The target was FliJ from Corallincola, a helical protein of the bacterial flagellar export apparatus.

Target sequence: MAKIEQLLLVAKLAEEEEQQAARLLKQAADRVMAEEQQETLLQQYRFDYLHQLRSRGNGGMGSAVYIQFQQFLERLDGVIVGQQQKISEARRAQIERKAQWDRSRQKRNAIDLLIEKSKAAKALKESRLEQKQADEFSSQQLVRRLMSARNS

The site lay along two target helices and the loop joining them. It combined aromatic residues (Tyr45, Tyr49, Phe69, Phe72) and aliphatic ones (Leu42, Val65, Leu76, Val79) with polar side chains such as Arg56, Gln68 and Arg75.

Starting binder: DDKEALIAIIELAKDWAPRAKNASPKDIELLKFNIRFAKKLAEIISGHDSDDSDVKKIIKKLDKQFDELEEEMEDKQKKKRKKKKKKKR

Predicted complex (target, then binder):
Amino acid sequence: MAKIEQLLLVAKLAEEEEQQAARLLKQAADRVMAEEQQETLLQQYRFDYLHQLRSRGNGGMGSAVYIQFQQFLERLDGVIVGQQQKISEARRAQIERKAQWDRSRQKRNAIDLLIEKSKAAKALKESRLEQKQADEFSSQQLVRRLMSARNS
Amino acid sequence: DDKEALIAIIELAKDWAPRAKNASPKDIELLKFNIRFAKKLAEIISGHDSDDSDVKKIIKKLDKQFDELEEEMEDKQKKKRKKKKKKKR
């Protein structure tokens, strides 16, 4: 049976590991939210751009100017696709951090269970020793009584 | 990838002012509108970090293009006034 003091040291190290995993998971979750917010801003920008361009360009525009607006919109769509890739990467990283946190939490729970089992086993062993000593004392007192009754 | 997006905005802007020479006053106003929106896009990509030197460079180039478009509009207005004055005689 491992000493309870050694298990408490391992539990402290496991707690520190879980806390670090939780911090990294929070950082990954914050990054996912930031990248998702960025895409929302870009999609709103695209909608506003097209809405205002249609209003201002009503009645037609020159072919060279039209091509330039098409090129701008194509570049904007490329930025949005790139942002969607960043979101996918951030989500994969978050999933991995969640798995790491889950494993560290399971490890901490297992160590806590071992500590509780060690405490219960120690308490039971101590209770059995106290009963054995009481039984031995009672047997010795009975013998002393019997010897006293004979002399007396 | 943020740097690539900023470079793409700069490359697009290189073509805006040269096209103004053949553009109507309405088209020039549309190009000016596009520059204003390009500046907003640069801010969105940088996360509104005004200290980013790449963002500052982009905005400076876009402001230069905007000024060139305003000069072209003024030149077209001066030519229109000369043509009207000449036609009156």
């Amino acid at each position: 049976m491992a000493k309870i003091e050694q298990l408490l040291l391992v539990a402290k190290l496991a707690e520190e590991e879980e806390q670090q995993a939780a911090r990294l998971l929070k950082q990954a979750a914050d990054r996912v939210m930031a990248e998702e917010q960025q895409e929302t801003l870009l999609q709103q920008y695209r909608f506003d751009y097209l809405h205002q361009l249609r209003s201002r360009g009503n009645g037609g525009m020159g072919s060279a100017v039209y091509i330039q607006f098409q090129q701008f919109l194509e570049r904007l769509d490329g930025v949005i696709v790139g942002q969607q890739q960043k979101i996918s990467e951030a989500r994969r990283a978050q999933i991995e951090r969640k798995a790491q946190w889950d494993r560290s939490r399971q490890k901490r729970n297992a160590i806590d269970l071992l500590i509780e089992k060690s405490k219960a086993a120690k308490a039971l062993k101590e209770s059995r020793l106290e009963q054995k000593q009481a039984d031995e004392f009672s047997s010795q007192q009975l013998v002393r009584r019997l010897m006293s009754a004979r002399n007396s | 990838d943020d740097k690539e997006a900023l470079i793409a905005i700069i490359e697009l802007a290189k073509d805006w002012a040269p096209r103004a020479k053949n553009a109507s006053p309405k088209d020039i106003e549309l190009l000016k509108f596009n520059i204003r929106f390009a500046k907003k896009l640069a801010e969105i990509i940088s996360g509104h970090d005004s200290d980013d030197s790449d963002v500052k460079k982009i905005i400076k180039k876009l402001d230069k293009q905007f000024d060139e478009l305003e000069e072209e509009m003024e030149d077209k207005q001066k030519k229109k006034r000369k043509k009207k004055k000449k036609k009156k005689r």

The binder met this site mainly through its second helix, with support from its first. All structures and binding effects described here were predicted by computer, and none was measured. Each variant was compared with the parent sequence, meaning the best design up to that point.

## Variant 1: N34V

The N34V variant was predicted to associate with the target far less readily than the parent sequence. Binder Asn34 had hydrogen-bonded to target Tyr49 and rested against it and Phe69. Valine touched Phe69 and Phe72 but lost Tyr49, perhaps because it was too short and branched. Binder Asp27 and Phe37 also lost hydrogen bonds.

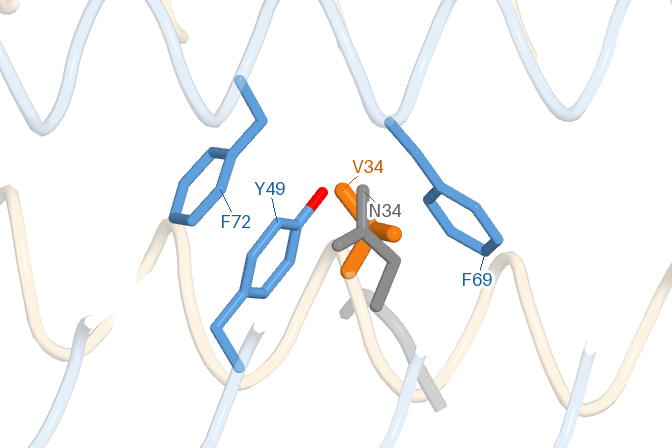
N34V beside target Tyr49, Phe69 and Phe72, with the old side chain gray, the new one orange and target residues blue. Only one of the repeated predictions is pictured each time, with dashes for its possible hydrogen bonds; some don't hold up in repeat predictions, and the text doesn't count them.

## Variant 2: L12M and L30F

Together, L12M and L30F greatly hindered recognition of the target in our model. Binder Leu12 had lain against target Gln71 and Phe72, and Leu30 against Arg56, Gly57, Met61 and Phe69. A ring at position 30 may have crowded the loop, but no reliable complex emerged to show this.

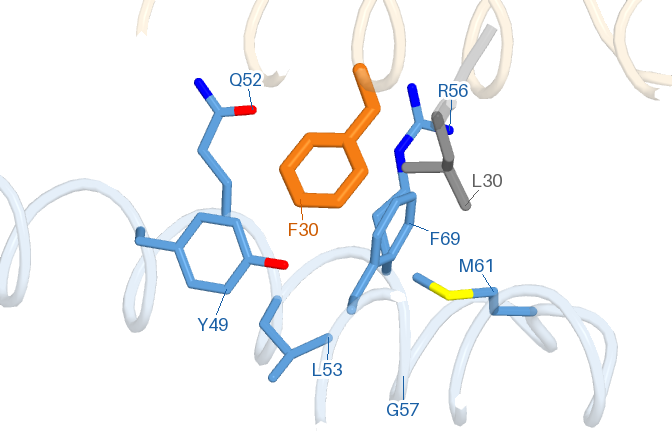
L30F with target Arg56, Gly57, Met61 and Phe69.

## Variant 3: D27V and L41M

If D27V and L41M were made, binding would be expected to be severely compromised. Binder Asp27 had hydrogen-bonded to the backbone of target Gly62, which valine's side chain cannot do, and binder Leu41 had nestled among Tyr45, Phe72 and Leu76. The binder shifted, bringing Val27 to target Leu42 and Met41 to Val65 and Gln68.

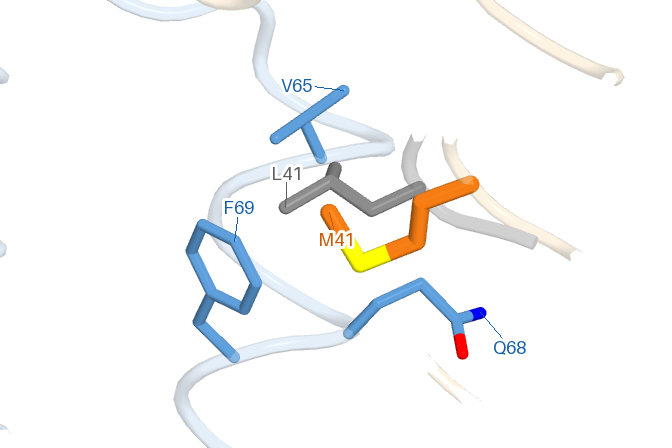
L41M near target Val65, Gln68 and Phe69, with the old binder laid onto the new pose.

## Variant 4: A8E and K26E

The variant with A8E and K26E was predicted to bind less tightly than the parent sequence. Binder Glu8 touched target Arg75 as alanine had, without forming a salt bridge. Lys26 had donated a hydrogen bond to the backbone of target Asn58, whereas glutamate, lacking a donor, found no lasting partner.

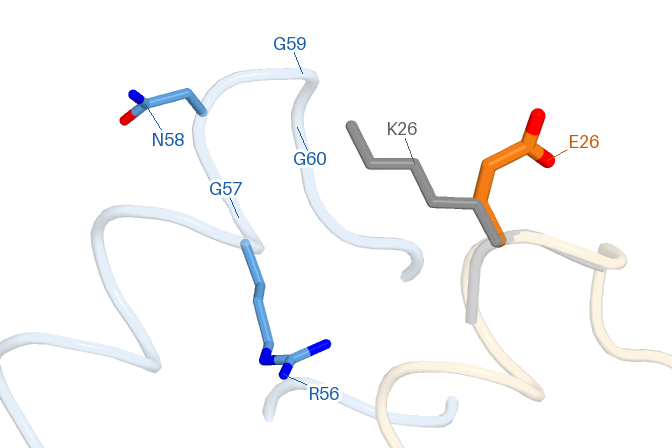
K26E beside the target stretch from Arg56 to Gly60.

## Variant 5: D1K and L12Q

With D1K and L12Q, the binder was predicted to associate about as readily as before. Binder position 1 only grazed the target either way. Gln12 kept leucine's contacts with target Gln71 and Phe72 and added hydrogen bonds to Gln68 and the nearby backbone, while binder Arg19 left Gln68. The parent sequence was retained.

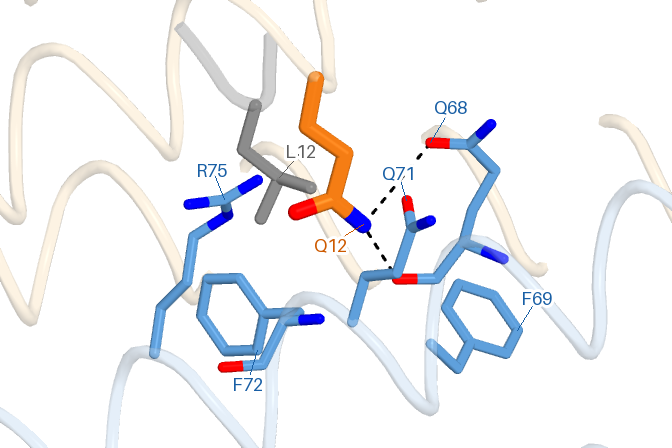
L12Q with target Gln68, Gln71 and Phe72.

## Variant 6: F33Q and F37L

For F33Q with F37L, our model suggested much poorer recognition and gave no dependable binding mode. Binder Phe33 had covered target Tyr49, Gln52, Leu53 and Arg56, while Phe37 had covered Tyr45, Asp48, Tyr49 and Gln52. Removing both rings probably left too little surface against this helix.

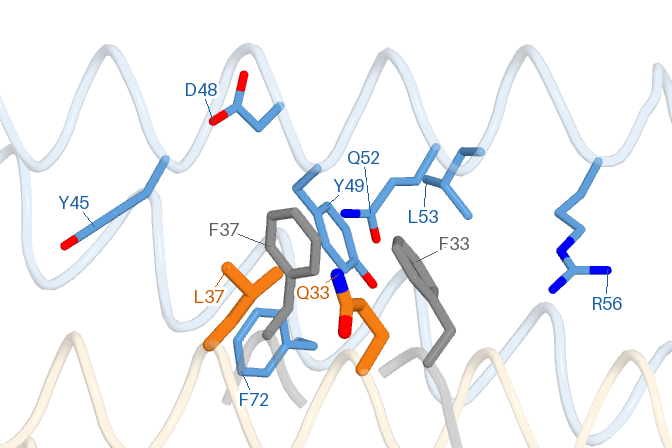
F33Q and F37L with target Tyr45, Tyr49, Gln52 and Arg56.

## Variant 7: F33V and A38G

Making F33V and A38G would be expected to weaken binding greatly. Binder Val33 kept only target Arg56 from phenylalanine's broad patch. Ala38 had sat against target Phe72, which glycine scarcely reached. Glycine also tends to destabilize helices, so lost packing and a looser helix could both have contributed.

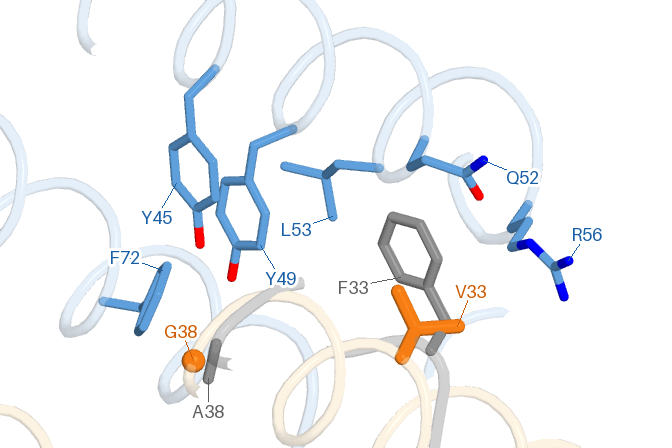
F33V and A38G with target Tyr45, Tyr49, Arg56 and Phe72.

## Variant 8: D27Y and K40N

The D27Y and K40N variant was predicted to bind far less tightly, and its position on the target was unresolved. Tyrosine replaced the small binder aspartate that had bonded to target Gly62 and touched Val65. Asparagine shortened the lysine chain that had lain along target Tyr45. Either change could have been responsible.

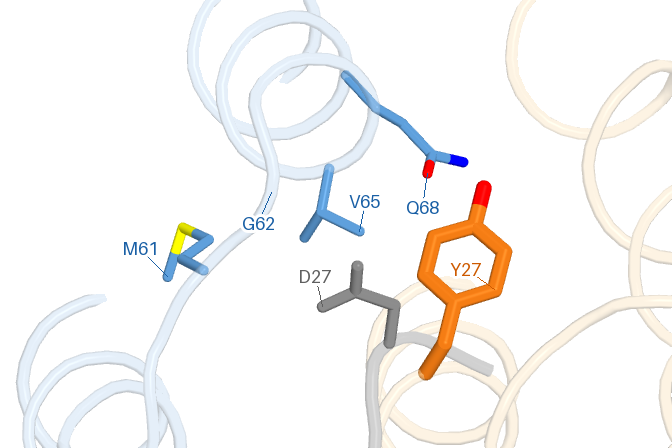
D27Y with target Met61, Gly62, Val65 and Gln68.

## Variant 9: L31Y and F33R

Combining L31Y and F33R gave a binder expected to associate far less readily, with no trustworthy complex. Tyrosine added bulk where binder Leu31 had met target Val65, and Arg33 put a positive charge where phenylalanine had touched target Arg56. Crowding and repulsion were both plausible.

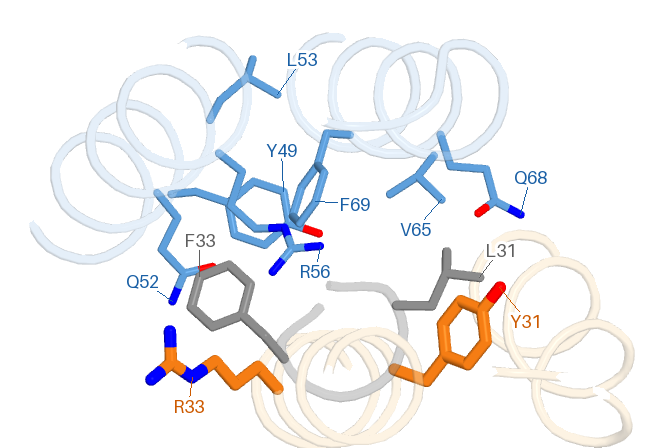
L31Y and F33R with target Tyr49, Arg56, Val65 and Phe69.

## Variant 10: K40E and I45K

The pair K40E and I45K sharply reduced modelled recognition, leaving no settled arrangement. Glutamate reversed the charge of binder Lys40 beside target Tyr45. Lysine replaced binder Ile45, the nonpolar partner of target Val79, and its charge may have been unwelcome there, particularly with target Lys86 nearby.

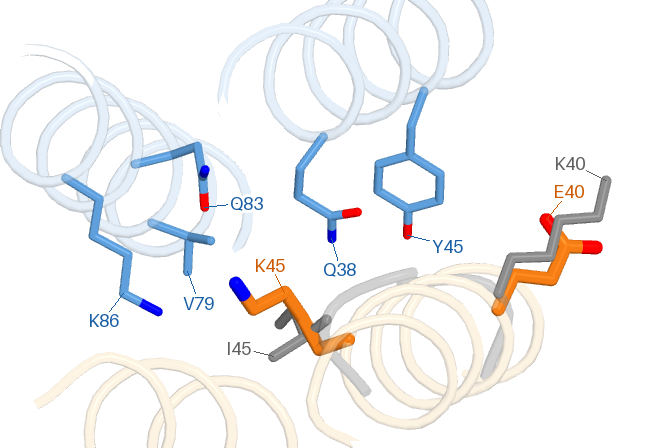
K40E and I45K with target Tyr45, Val79 and Lys86.

## Variant 11: L30M and L41E

If L30M and L41E were introduced, binding would be expected to suffer badly. No convincing complex was obtained. Methionine kept binder position 30 nonpolar, whereas Glu41 placed a charge where leucine had met target Tyr45, Phe72 and Leu76. Burying a carboxylate is costly, making it the likelier, though unproven, cause.

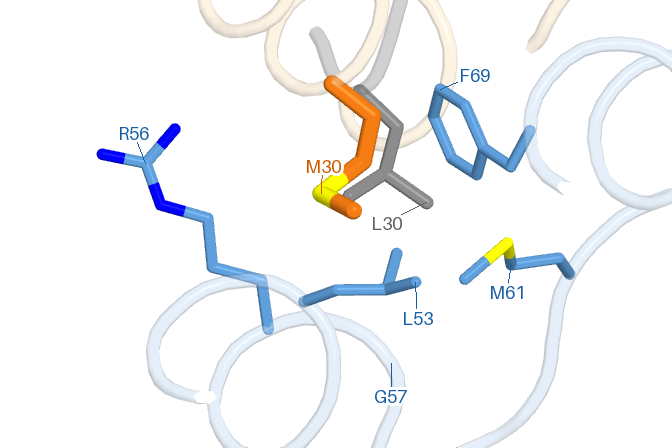
L30M with target Leu53, Arg56, Met61 and Phe69.

## Variant 12: F33V and N34L

The variant carrying F33V and N34L was predicted to bind more tightly than the parent sequence. Binder Val33 again touched only target Arg56. Leu34 gave up asparagine's hydrogen bond but spanned target Tyr49, Gln68, Phe69 and Phe72, while binder Lys26 switched its backbone partner from Asn58 to Gly59.

Unlike valine at position 34, leucine reached Tyr49 as well as both phenylalanines, which plausibly filled this aromatic pocket better. Neither mutation was tested alone, and both were carried forward in the new parent sequence.

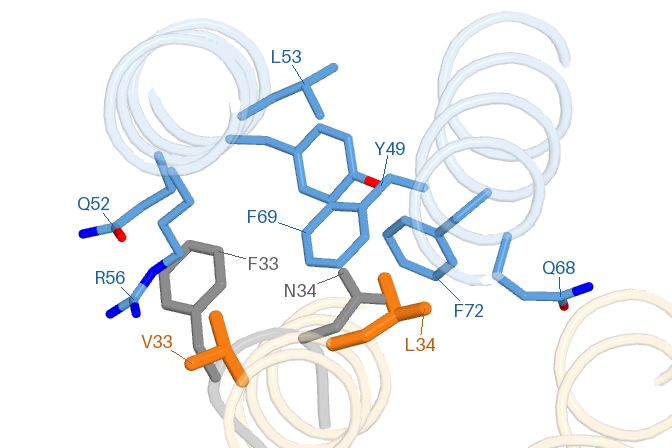
F33V and N34L with target Tyr49, Arg56, Gln68, Phe69 and Phe72.

## Variant 13: A8R

The A8R variant was predicted to associate about as readily as its parent. Binder Arg8 touched target Arg75 as alanine had, and the proximity of like charges carried no evident cost, perhaps because these flexible side chains could stay hydrated. Ala8 was kept.

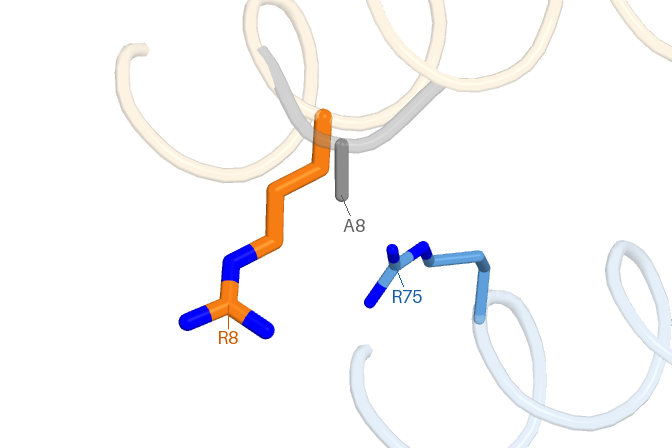
A8R beside target Arg75.

## Variant 14: L30N

Our model suggested that L30N enhanced recognition. Binder Asn30 kept leucine's contacts with target Arg56, Met61 and Phe69, lost Val65, and added a hydrogen bond to Arg56. That bond from a compact amide apparently outweighed the losses, which included one from binder Lys26 to the backbone of target Gly60. This variant became the parent sequence.

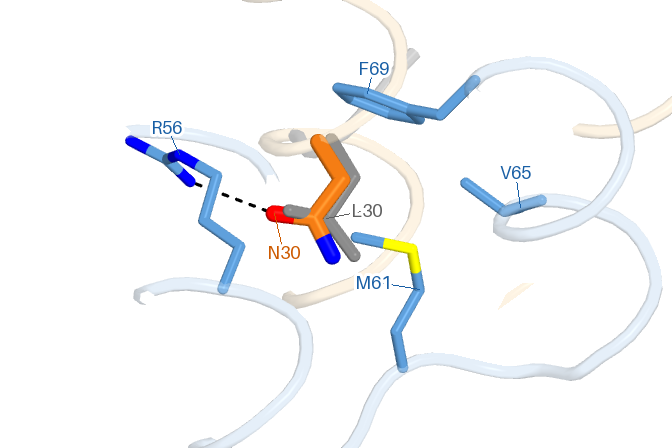
L30N with target Arg56, Met61, Val65 and Phe69.

## Variant 15: L12F

If L12F were made, binding would be expected to weaken. Binder Phe12 kept target Phe72 but exchanged Gln71 for Gln68, and binder Arg19 lost Gln68. Variant 5 had tolerated that last loss, so a poorer fit of the rigid ring seemed the better explanation. Leu12 stayed.

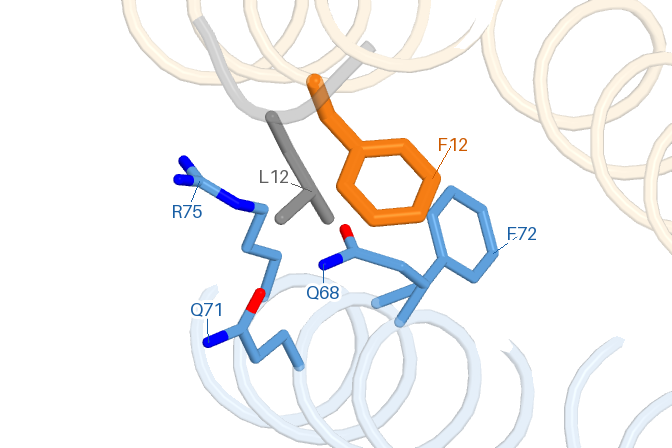
L12F with target Gln68, Gln71, Phe72 and Arg75.

## Variant 16: R19L

Taken alone, the R19L variant was predicted to bind about as tightly as its parent. Binder Leu19 lay against target Gln68 just as arginine had, suggesting that this contact did not need a charge. The mutation was not adopted.

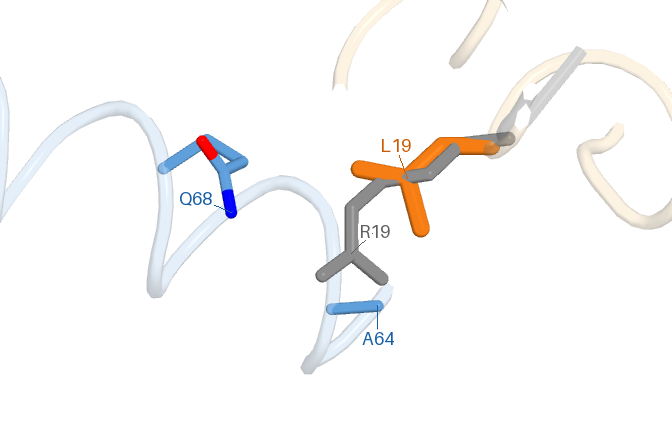
R19L with target Ala64 and Gln68.

## Variant 17: W16Y

The W16Y variant was expected to associate less readily than its parent. By this stage binder Trp16 hydrogen-bonded to target Gln68 and lay against both it and Phe72. Tyrosine only touched Gln68, and binder Asn30 lost target Met61. The larger indole seemed better able to bridge Gln68 and Phe72, and it was retained.

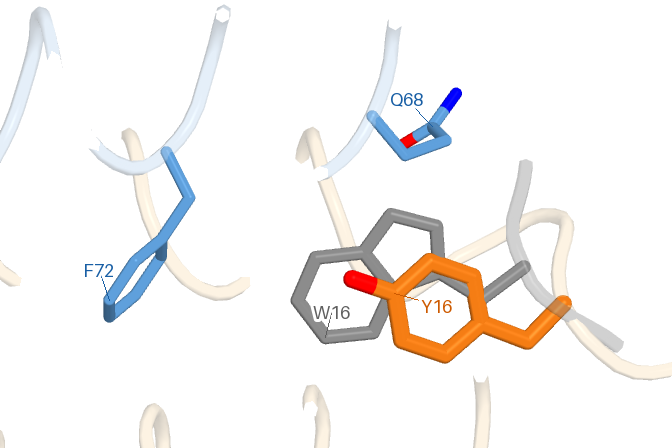
W16Y with target Gln68 and Phe72.

## What the target favored

The best design was variant 14, carrying L30N, F33V and N34L. It was predicted to bind far better than the starting binder, with a confidently modelled interface.

Final binder: DDKEALIAIIELAKDWAPRAKNASPKDIENLKVLIRFAKKLAEIISGHDSDDSDVKKIIKKLDKQFDELEEEMEDKQKKKRKKKKKKKR

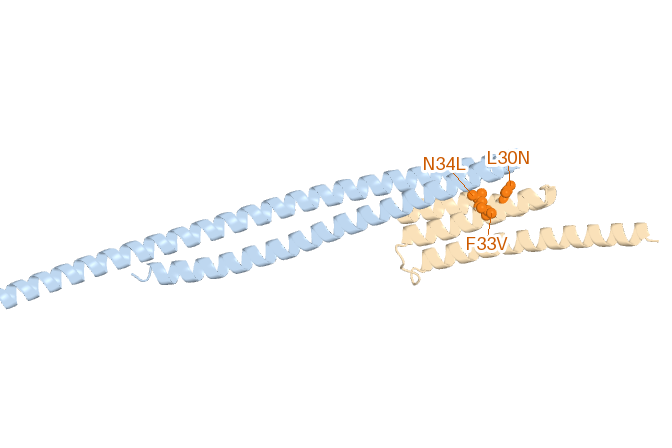
The whole final complex, with the target pale blue, the binder pale orange and the side chains that differ from the start as orange spheres.

The predictions favored a nonpolar core on the binder's second helix. Leu34 sat among target Tyr49, Phe69 and Phe72, Phe37 along Tyr45 and Tyr49, and Leu41 among Tyr45, Phe72 and Leu76, with Ala38, Ile44 and Ile45 extending the surface. Valine sufficed at position 33 when paired with Leu34.

Near the target loop, the predictions favored polar binder residues: Asn30 bonding to Arg56, and Lys26 and Asp27 bonding to the backbone. On the first helix they preferred tryptophan at 16 and leucine at 12, while positions 8 and 19 tolerated the single substitutions tried.

The clearest mutations to avoid for predicted binding were N34V, L12F and W16Y, each tested alone. Paired mutations also argued, less directly, against charges at binder positions 41 and 45, glycine at 38, and bulky rings at 27, 30 and 31.